The target, a YdhG-like domain-containing protein from Micrococcaceae: MLHTSNRQPLVDRKQGAPVATIKGTTLEEYLGKVPAELADRVAALHGALARALPEARVEIKWGQPAFVDTTILISYAAYTRHINLYTTLSSRAALAEAGDLAGFTTGKGSIQLPHDDPLPLELITRIAAARAAEYREHHVLWRS

The starting binder, a nanobody of 112 residues: EVQLVESGGGLVQAGGSLRLSCVASGITLSLMSLAWYRQPPGNERDWVATIGRSSIKYADSVKGRFTVSRDNAKNTLYLQMNSLEPEDTATYYCWDEFYNIWGQGTLVTVSS

Predicted structure:
Amino acid sequence: MLHTSNRQPLVDRKQGAPVATIKGTTLEEYLGKVPAELADRVAALHGALARALPEARVEIKWGQPAFVDTTILISYAAYTRHINLYTTLSSRAALAEAGDLAGFTTGKGSIQLPHDDPLPLELITRIAAARAAEYREHHVLWRS
Amino acid sequence: EVQLVESGGGLVQAGGSLRLSCVASGITLSLMSLAWYRQPPGNERDWVATIGRSSIKYADSVKGRFTVSRDNAKNTLYLQMNSLEPEDTATYYCWDEFYNIWGQGTLVTVSS
């Protein structure tokens, strides 16, 4: 499990410093903290995930929204300059191999979606579908 | 618990108008991104309109005829439908994108 362990709040441009992110204990608290200028962007990302994952419910996990069935399928977190989209490395392997993730900053399980760029809704949908498929077909859990 | 309940459907003649309501409970509607969908008999659900915190979008087939609005004090989403055509006959659903929750729908029948 990785979350903003002991580094709260996350702020500042200094190298190595934590980056600020929105946290909430309920979905309504989380959404209330989303700045007005980012609200439509967060809604667009969330809606694409919801449409791709029609049977998933939405819960807060480690302070951030997660689409859940018996396990987490997809999660995301809004930051000052980007949104992190979280999925499994295994579910996105074919997309990464095909070069579809070229130009994105990626980490272990994360893909950064900068606010300055158009939201790649088609790619987001494919990422969600790949995760849903691996879960339904191969029973891959989020993490043990 | 979060619930959405649609109402206001019925039989209307072509060229007529109808206003649908979607009452939300258990959520603060002003924070939500909400949409209307419709399902014509024997067909898939089609997107109609979306209202977010700062933007509203419409399907091309309803632009200029339908208006979506939100009354935050009543926690209610509206769909004002004008210049109705028989092709608008469908069950209309509201959807909350953040909770991924649908209402049960309200039937609109437009007679020629």

The site is mostly helical. On the target, Leu27, Glu28 and Leu31 form one patch, while Ala36, Ala39, Ala43, Gly47 and Ala50 make a low, nonpolar surface broken by Asp40, His46 and Arg51. Nearby are Pro54 and Ala56 in a loop, and Val58 and Phe67 in strands. The nanobody's CDR1 meets the first patch, CDR2 sits by Asp40, and CDR3 reaches from the target's Leu27 across to Ala56. Numbering is sequential along each chain, with no antibody scheme.

All structures and binding effects here come from computer modelling, with nothing measured. A script picks each mutation and applies it to the current lead, the best design so far.

The first candidate, Met32Phe in CDR1, has higher predicted affinity than the starting design. Methionine packs against the target's Leu31, and phenylalanine keeps that contact while also reaching Glu28. A broad, rigid ring probably covers this patch better than a flexible chain does. Elsewhere, the binder's Asn100 gains hydrogen bonds to the target backbone, and its Glu97 loses a salt bridge to the target's Arg51. This candidate becomes the current lead.

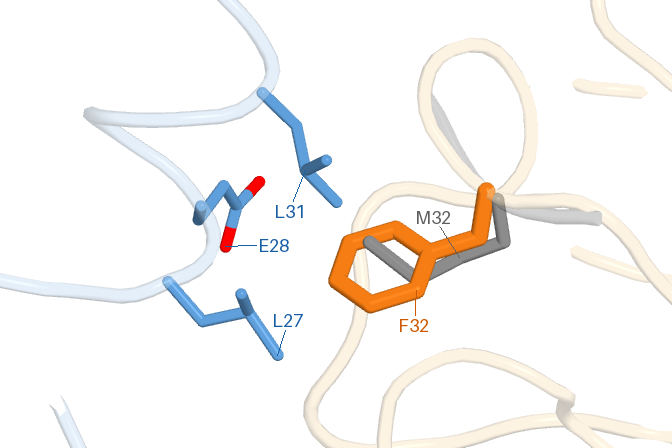
Met32Phe beside the target's Leu27, Glu28 and Leu31, with the old side chain in gray, the new one in orange and target residues in blue. These views use one predicted model apiece and draw its polar contacts as dashes; the description keeps to bonds found in a majority of the models.

With Ser54Phe in CDR2, predicted affinity is higher again. Serine hydrogen-bonds to the target's Asp40, whereas phenylalanine lies against Ala36 and Ala39. Alanines leave room for a ring to settle close to a helix, and covering that nonpolar surface appears to be worth more than the hydrogen bond. The mutation is carried forward.

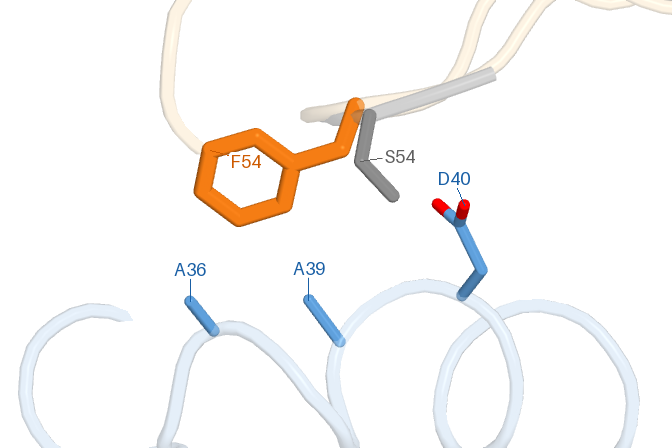
Ser54Phe with the target's Ala36, Ala39 and Asp40.

Phe32Tyr makes predicted affinity much lower. In the current lead, the ring touches the target's Leu27, Glu28 and Leu31, but the tyrosine version cannot be placed on the target reliably. The added hydroxyl may be hard to accommodate beside the leucines, though that is a guess without a dependable structure. Phe32 stays.

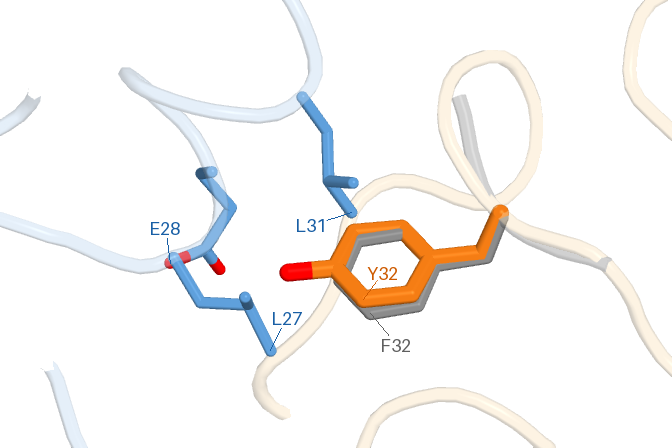
Phe32Tyr near the target's Leu27, Glu28 and Leu31.

Predicted affinity is lower for Phe98Arg in CDR3. Phenylalanine rests against the target's Leu31, Ala43 and His46. Arginine keeps the Leu31 contact and a backbone hydrogen bond to His46, but turns toward Leu27 and forms a salt bridge with Glu28. It gives up the packing on Ala43 and His46, and the binder's Phe32 loses touch with Leu27 and Glu28. The new charge pair seems a poor trade for that packing, and the lead is unchanged.

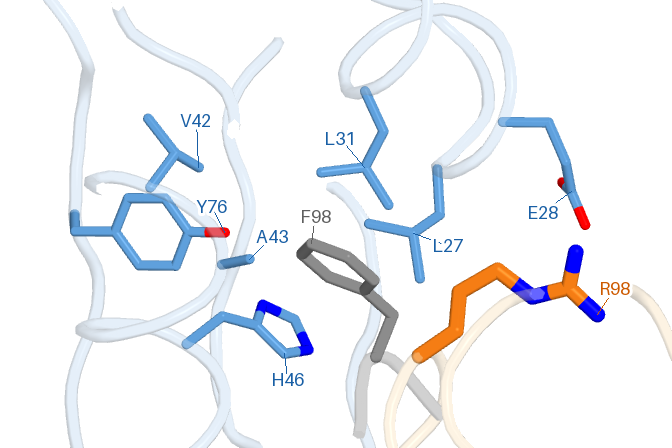
Phe98Arg among target residues including Leu27, Glu28, Leu31, Ala43 and His46.

Ile27Ser, in the binder's CDR1, gives far lower predicted affinity. The isoleucine only grazes the target's Glu28, yet with serine there is no trustworthy bound arrangement. So faint a contact cannot explain the drop. Perhaps the isoleucine supports the shape of its own loop, and it is kept.

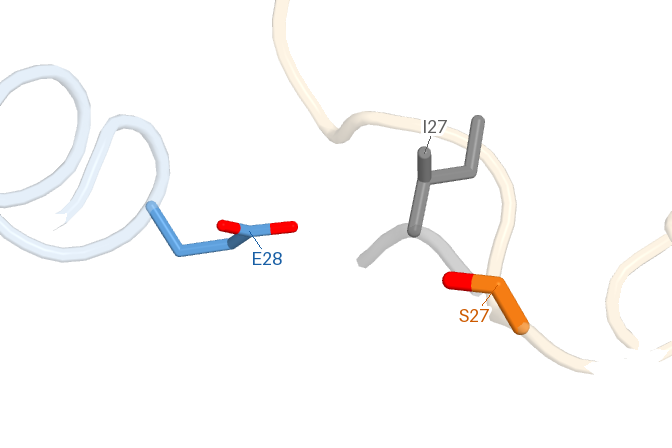
Ile27Ser laid onto the current lead's pose, next to the target's Glu28.

Ile27Leu leaves predicted affinity essentially unchanged. Leucine brushes the target's Glu28 just as isoleucine does, with small packing gains elsewhere. The two side chains match in size and hydrophobicity, which suggests that those properties matter more here than the exact branching. With no advantage to the swap, the lead keeps Ile27.

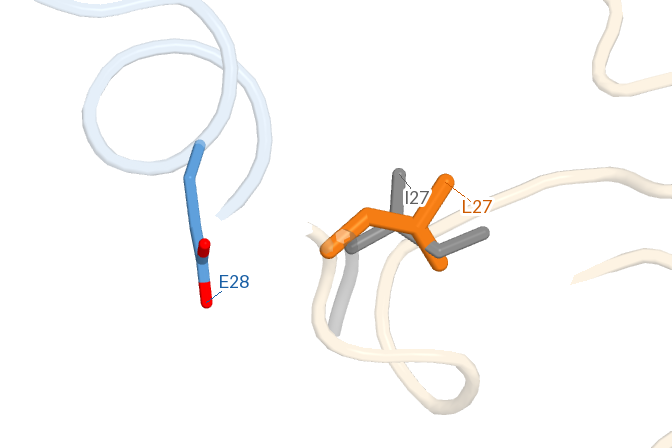
Ile27Leu alongside the target's Glu28.

For Ser55Pro in CDR2, predicted affinity is sharply lower. Serine donates a hydrogen bond to the target's Asp40, and the proline candidate yields no convincing complex. Proline has neither a hydroxyl nor a backbone NH to offer a carboxylate, and it restricts the loop's shape. Either could contribute, and the mutation is dropped.

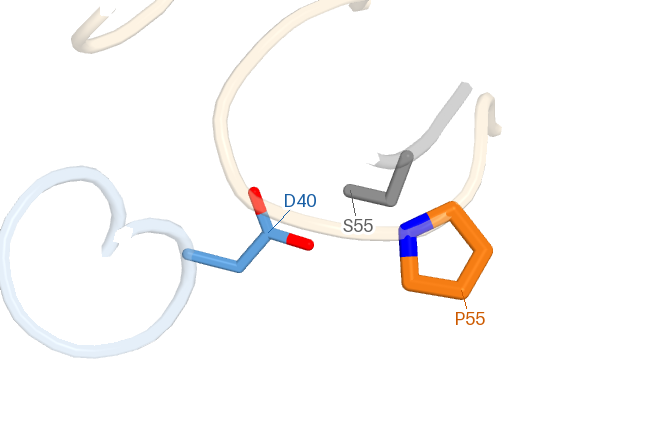
Ser55Pro superimposed on the current lead's pose, by the target's Asp40.

Asn100Ile in CDR3 brings higher predicted affinity. Asparagine touches the target's Ala50 and hydrogen-bonds to the backbone of Ala50, Leu53 and Pro54. Isoleucine cannot make those side-chain bonds, but it nestles among Ala50, Pro54, Ala56, Val58 and Phe67. These line a hydrophobic pocket, and filling it probably pays better than bonding to its rim. The binder's Phe54 also gains a backbone hydrogen bond to Asp40, while Phe32 slips away from the target's Leu27. This is the new lead.

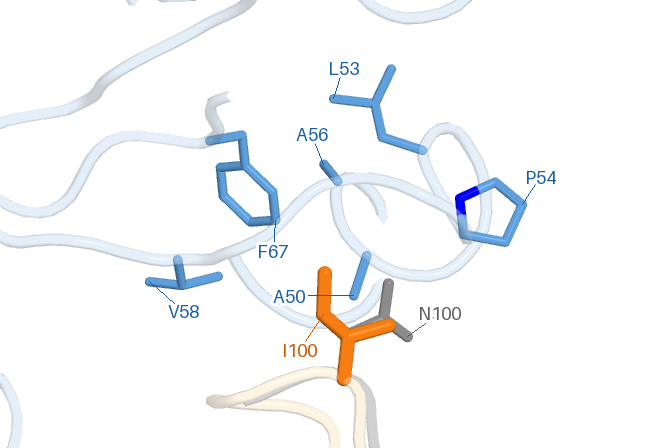
Asn100Ile with the target's Ala50, Leu53, Pro54, Ala56, Val58 and Phe67.

Ile27Ala comes out with much lower predicted affinity and is discarded. The isoleucine still has only a glancing contact with the target's Glu28, and alanine, like serine, leaves the binding mode uncertain. Alanine is nonpolar, so serine's polarity is unlikely to be the whole story. Together, the variants point to a need for hydrophobic bulk, plausibly to hold CDR1 in shape.

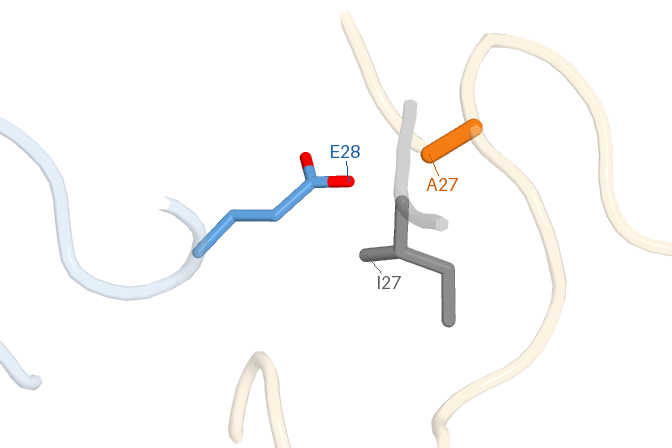
Ile27Ala close to the target's Glu28.

Ser55Gln also gives far lower predicted affinity. The model finds no reliable placement for this candidate, so it is unclear what becomes of the hydrogen bond to the target's Asp40. Glutamine can donate such bonds, but it is considerably longer than serine. Taken with the proline result, this suggests the position needs a short donor in a closely defined geometry. Ser55 remains.

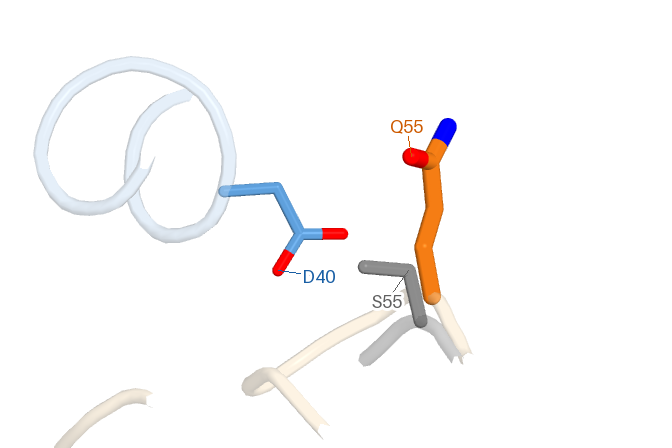
Ser55Gln overlaid on the current lead's pose, with the target's Asp40.

Phe32Tyr, now tried on the lead that carries Ile100, again has much lower predicted affinity. This time there is a structure to inspect, and tyrosine packs against the target's Glu28 and Leu31 just as phenylalanine does. The binder's Thr28 loses its packing on Glu28, while the binder's Leu31 picks some up. These shifts hardly account for the size of the loss, though a cost for burying the hydroxyl would fit both attempts. The lead stands.

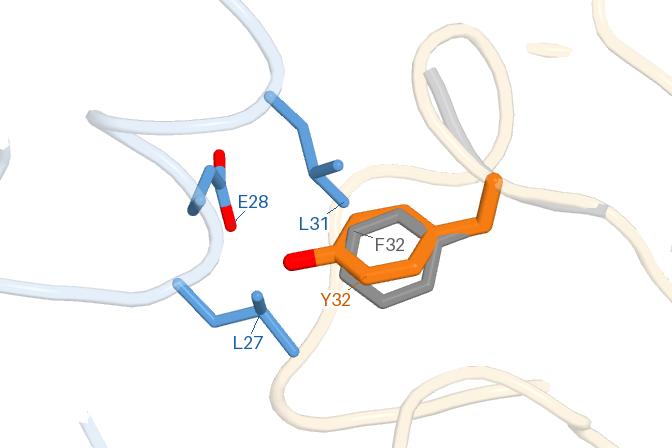
Phe32Tyr in the Ile100 background, with the target's Leu27, Glu28 and Leu31.

With Tyr99Ile in CDR3, predicted affinity is far lower. Tyrosine packs against the target's Leu27, which the shorter isoleucine scarcely reaches. The binder's Trp95 also loses contact with Arg51, and Ile100 with Ala56, and a restored salt bridge from Glu97 to Arg51 does not make up the difference. The ring's reach may help seat the whole loop, so Tyr99 is retained.

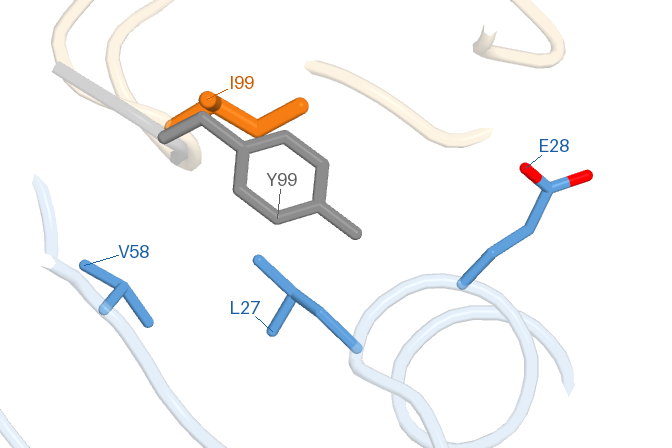
Tyr99Ile near the target's Leu27, Glu28 and Val58.

Glu97Gln in CDR3 yields higher predicted affinity. In the current lead, glutamate lies over the target's Gly47 and hydrogen-bonds to His46 through its own backbone, with no salt bridge to Arg51. Glutamine preserves both contacts and adds a hydrogen bond to the backbone of Ala43. Its amide can donate to a carbonyl, which a carboxylate cannot, and a neutral group is probably easier to bury against the helix. This candidate takes over as the lead.

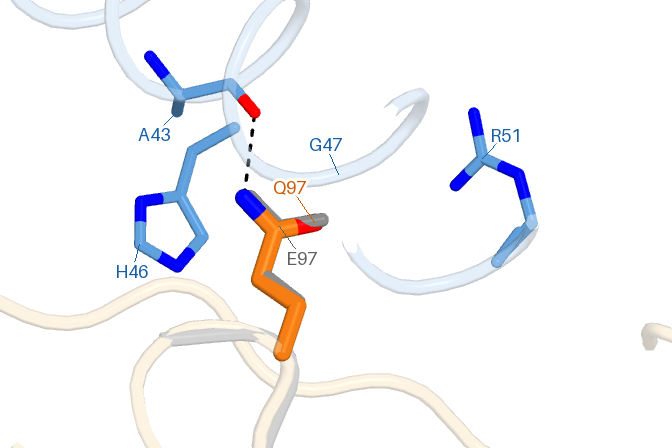
Glu97Gln with the target's Ala43, His46, Gly47 and Arg51.

Predicted affinity is much lower with Ile100Phe. Isoleucine fits among the target's Ala50, Pro54, Ala56, Val58 and Phe67, whereas the phenylalanine candidate has no credible docked structure. The pocket may simply be too small, or the wrong shape, for a rigid ring. Hydrophobicity alone seems insufficient, and Ile100 stays.

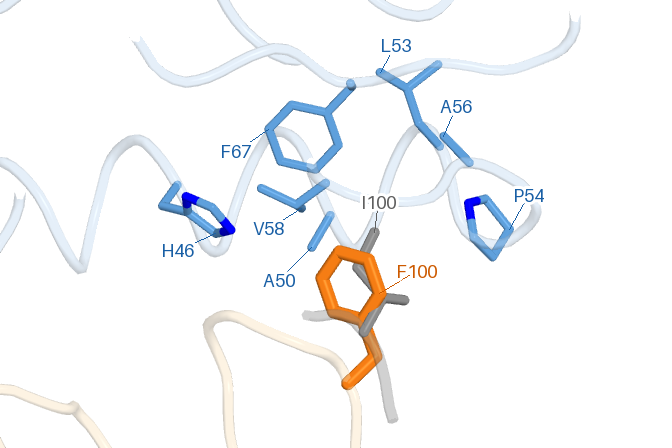
Ile100Phe among target residues including Ala50, Pro54, Ala56, Val58 and Phe67.

Phe32Leu leads to far lower predicted affinity and is set aside. Phenylalanine leans on the target's Glu28 and Leu31, but leucine holds no consistent contact with the target. The binder's Tyr99 gains a hydrogen bond to the Glu28 backbone, while Trp95 comes off Arg51. Considering methionine, tyrosine and leucine together, the position appears to favor both the reach of a ring and a fully nonpolar tip.

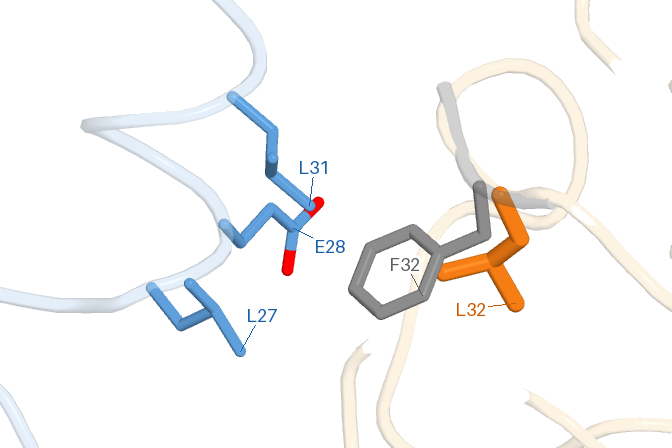
Phe32Leu facing the target's Leu27, Glu28 and Leu31.

Gln97Thr has lower predicted affinity. Threonine retains the packing on the target's Gly47 and the backbone bond to His46, but loses the hydrogen bond to Ala43, presumably because it is too short. New backbone bonds from the binder's Arg53 and Ser55 to Asp40 do not compensate. Glutamate lacks the Ala43 bond too, which supports it as a source of glutamine's advantage. The lead keeps Gln97.

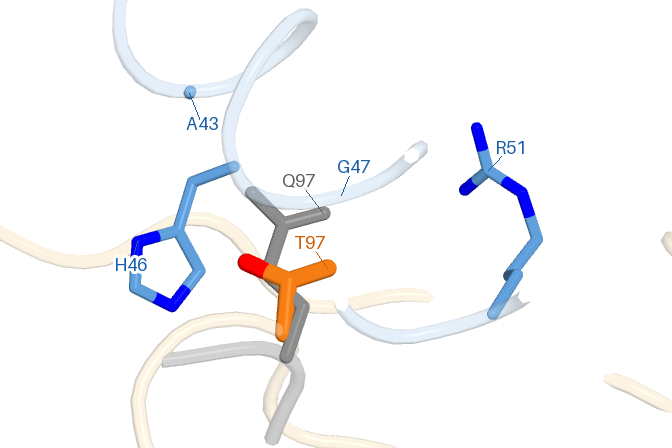
Gln97Thr beside the target's Ala43, His46, Gly47 and Arg51.

The best design overall is Met32Phe + Ser54Phe + Glu97Gln + Asn100Ile. Its predicted affinity is much higher than that of the starting nanobody, and its interface is modelled with confidence.

Its sequence: EVQLVESGGGLVQAGGSLRLSCVASGITLSLFSLAWYRQPPGNERDWVATIGRFSIKYADSVKGRFTVSRDNAKNTLYLQMNSLEPEDTATYYCWDQFYIIWGQGTLVTVSS

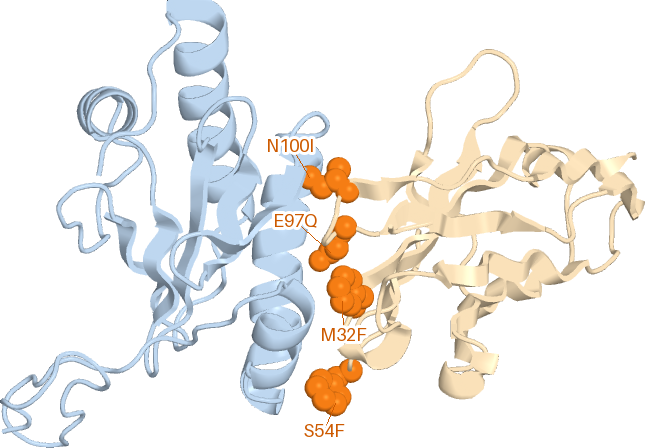
The final complex, with the target in pale blue, the binder in pale orange and the side chains that differ from the start as orange spheres.

Against this target, the predictions favor well-fitted nonpolar packing supported by precise hydrogen bonds. They prefer phenylalanine at binder position 32 against the target's Glu28 and Leu31, at 54 over Ala36 and Ala39, and at 98 against Leu31, Ala43 and His46. Tyr99 reaches the target's Leu27, and isoleucine suits position 100, in the pocket by Val58 and Phe67. The favored polar residues are a small serine at 55 for Asp40 and a neutral glutamine at 97 for the Ala43 backbone. The binder's Thr28, Leu31, Arg53 and Trp95 also contact the target, but were never varied.

The predictions argue against shrinking binder position 27, where isoleucine or leucine serves despite minimal target contact. They also disfavor tyrosine or leucine at 32, proline or glutamine at 55, threonine at 97, isoleucine at 99, phenylalanine at 100, and trading the ring at 98 for a salt bridge.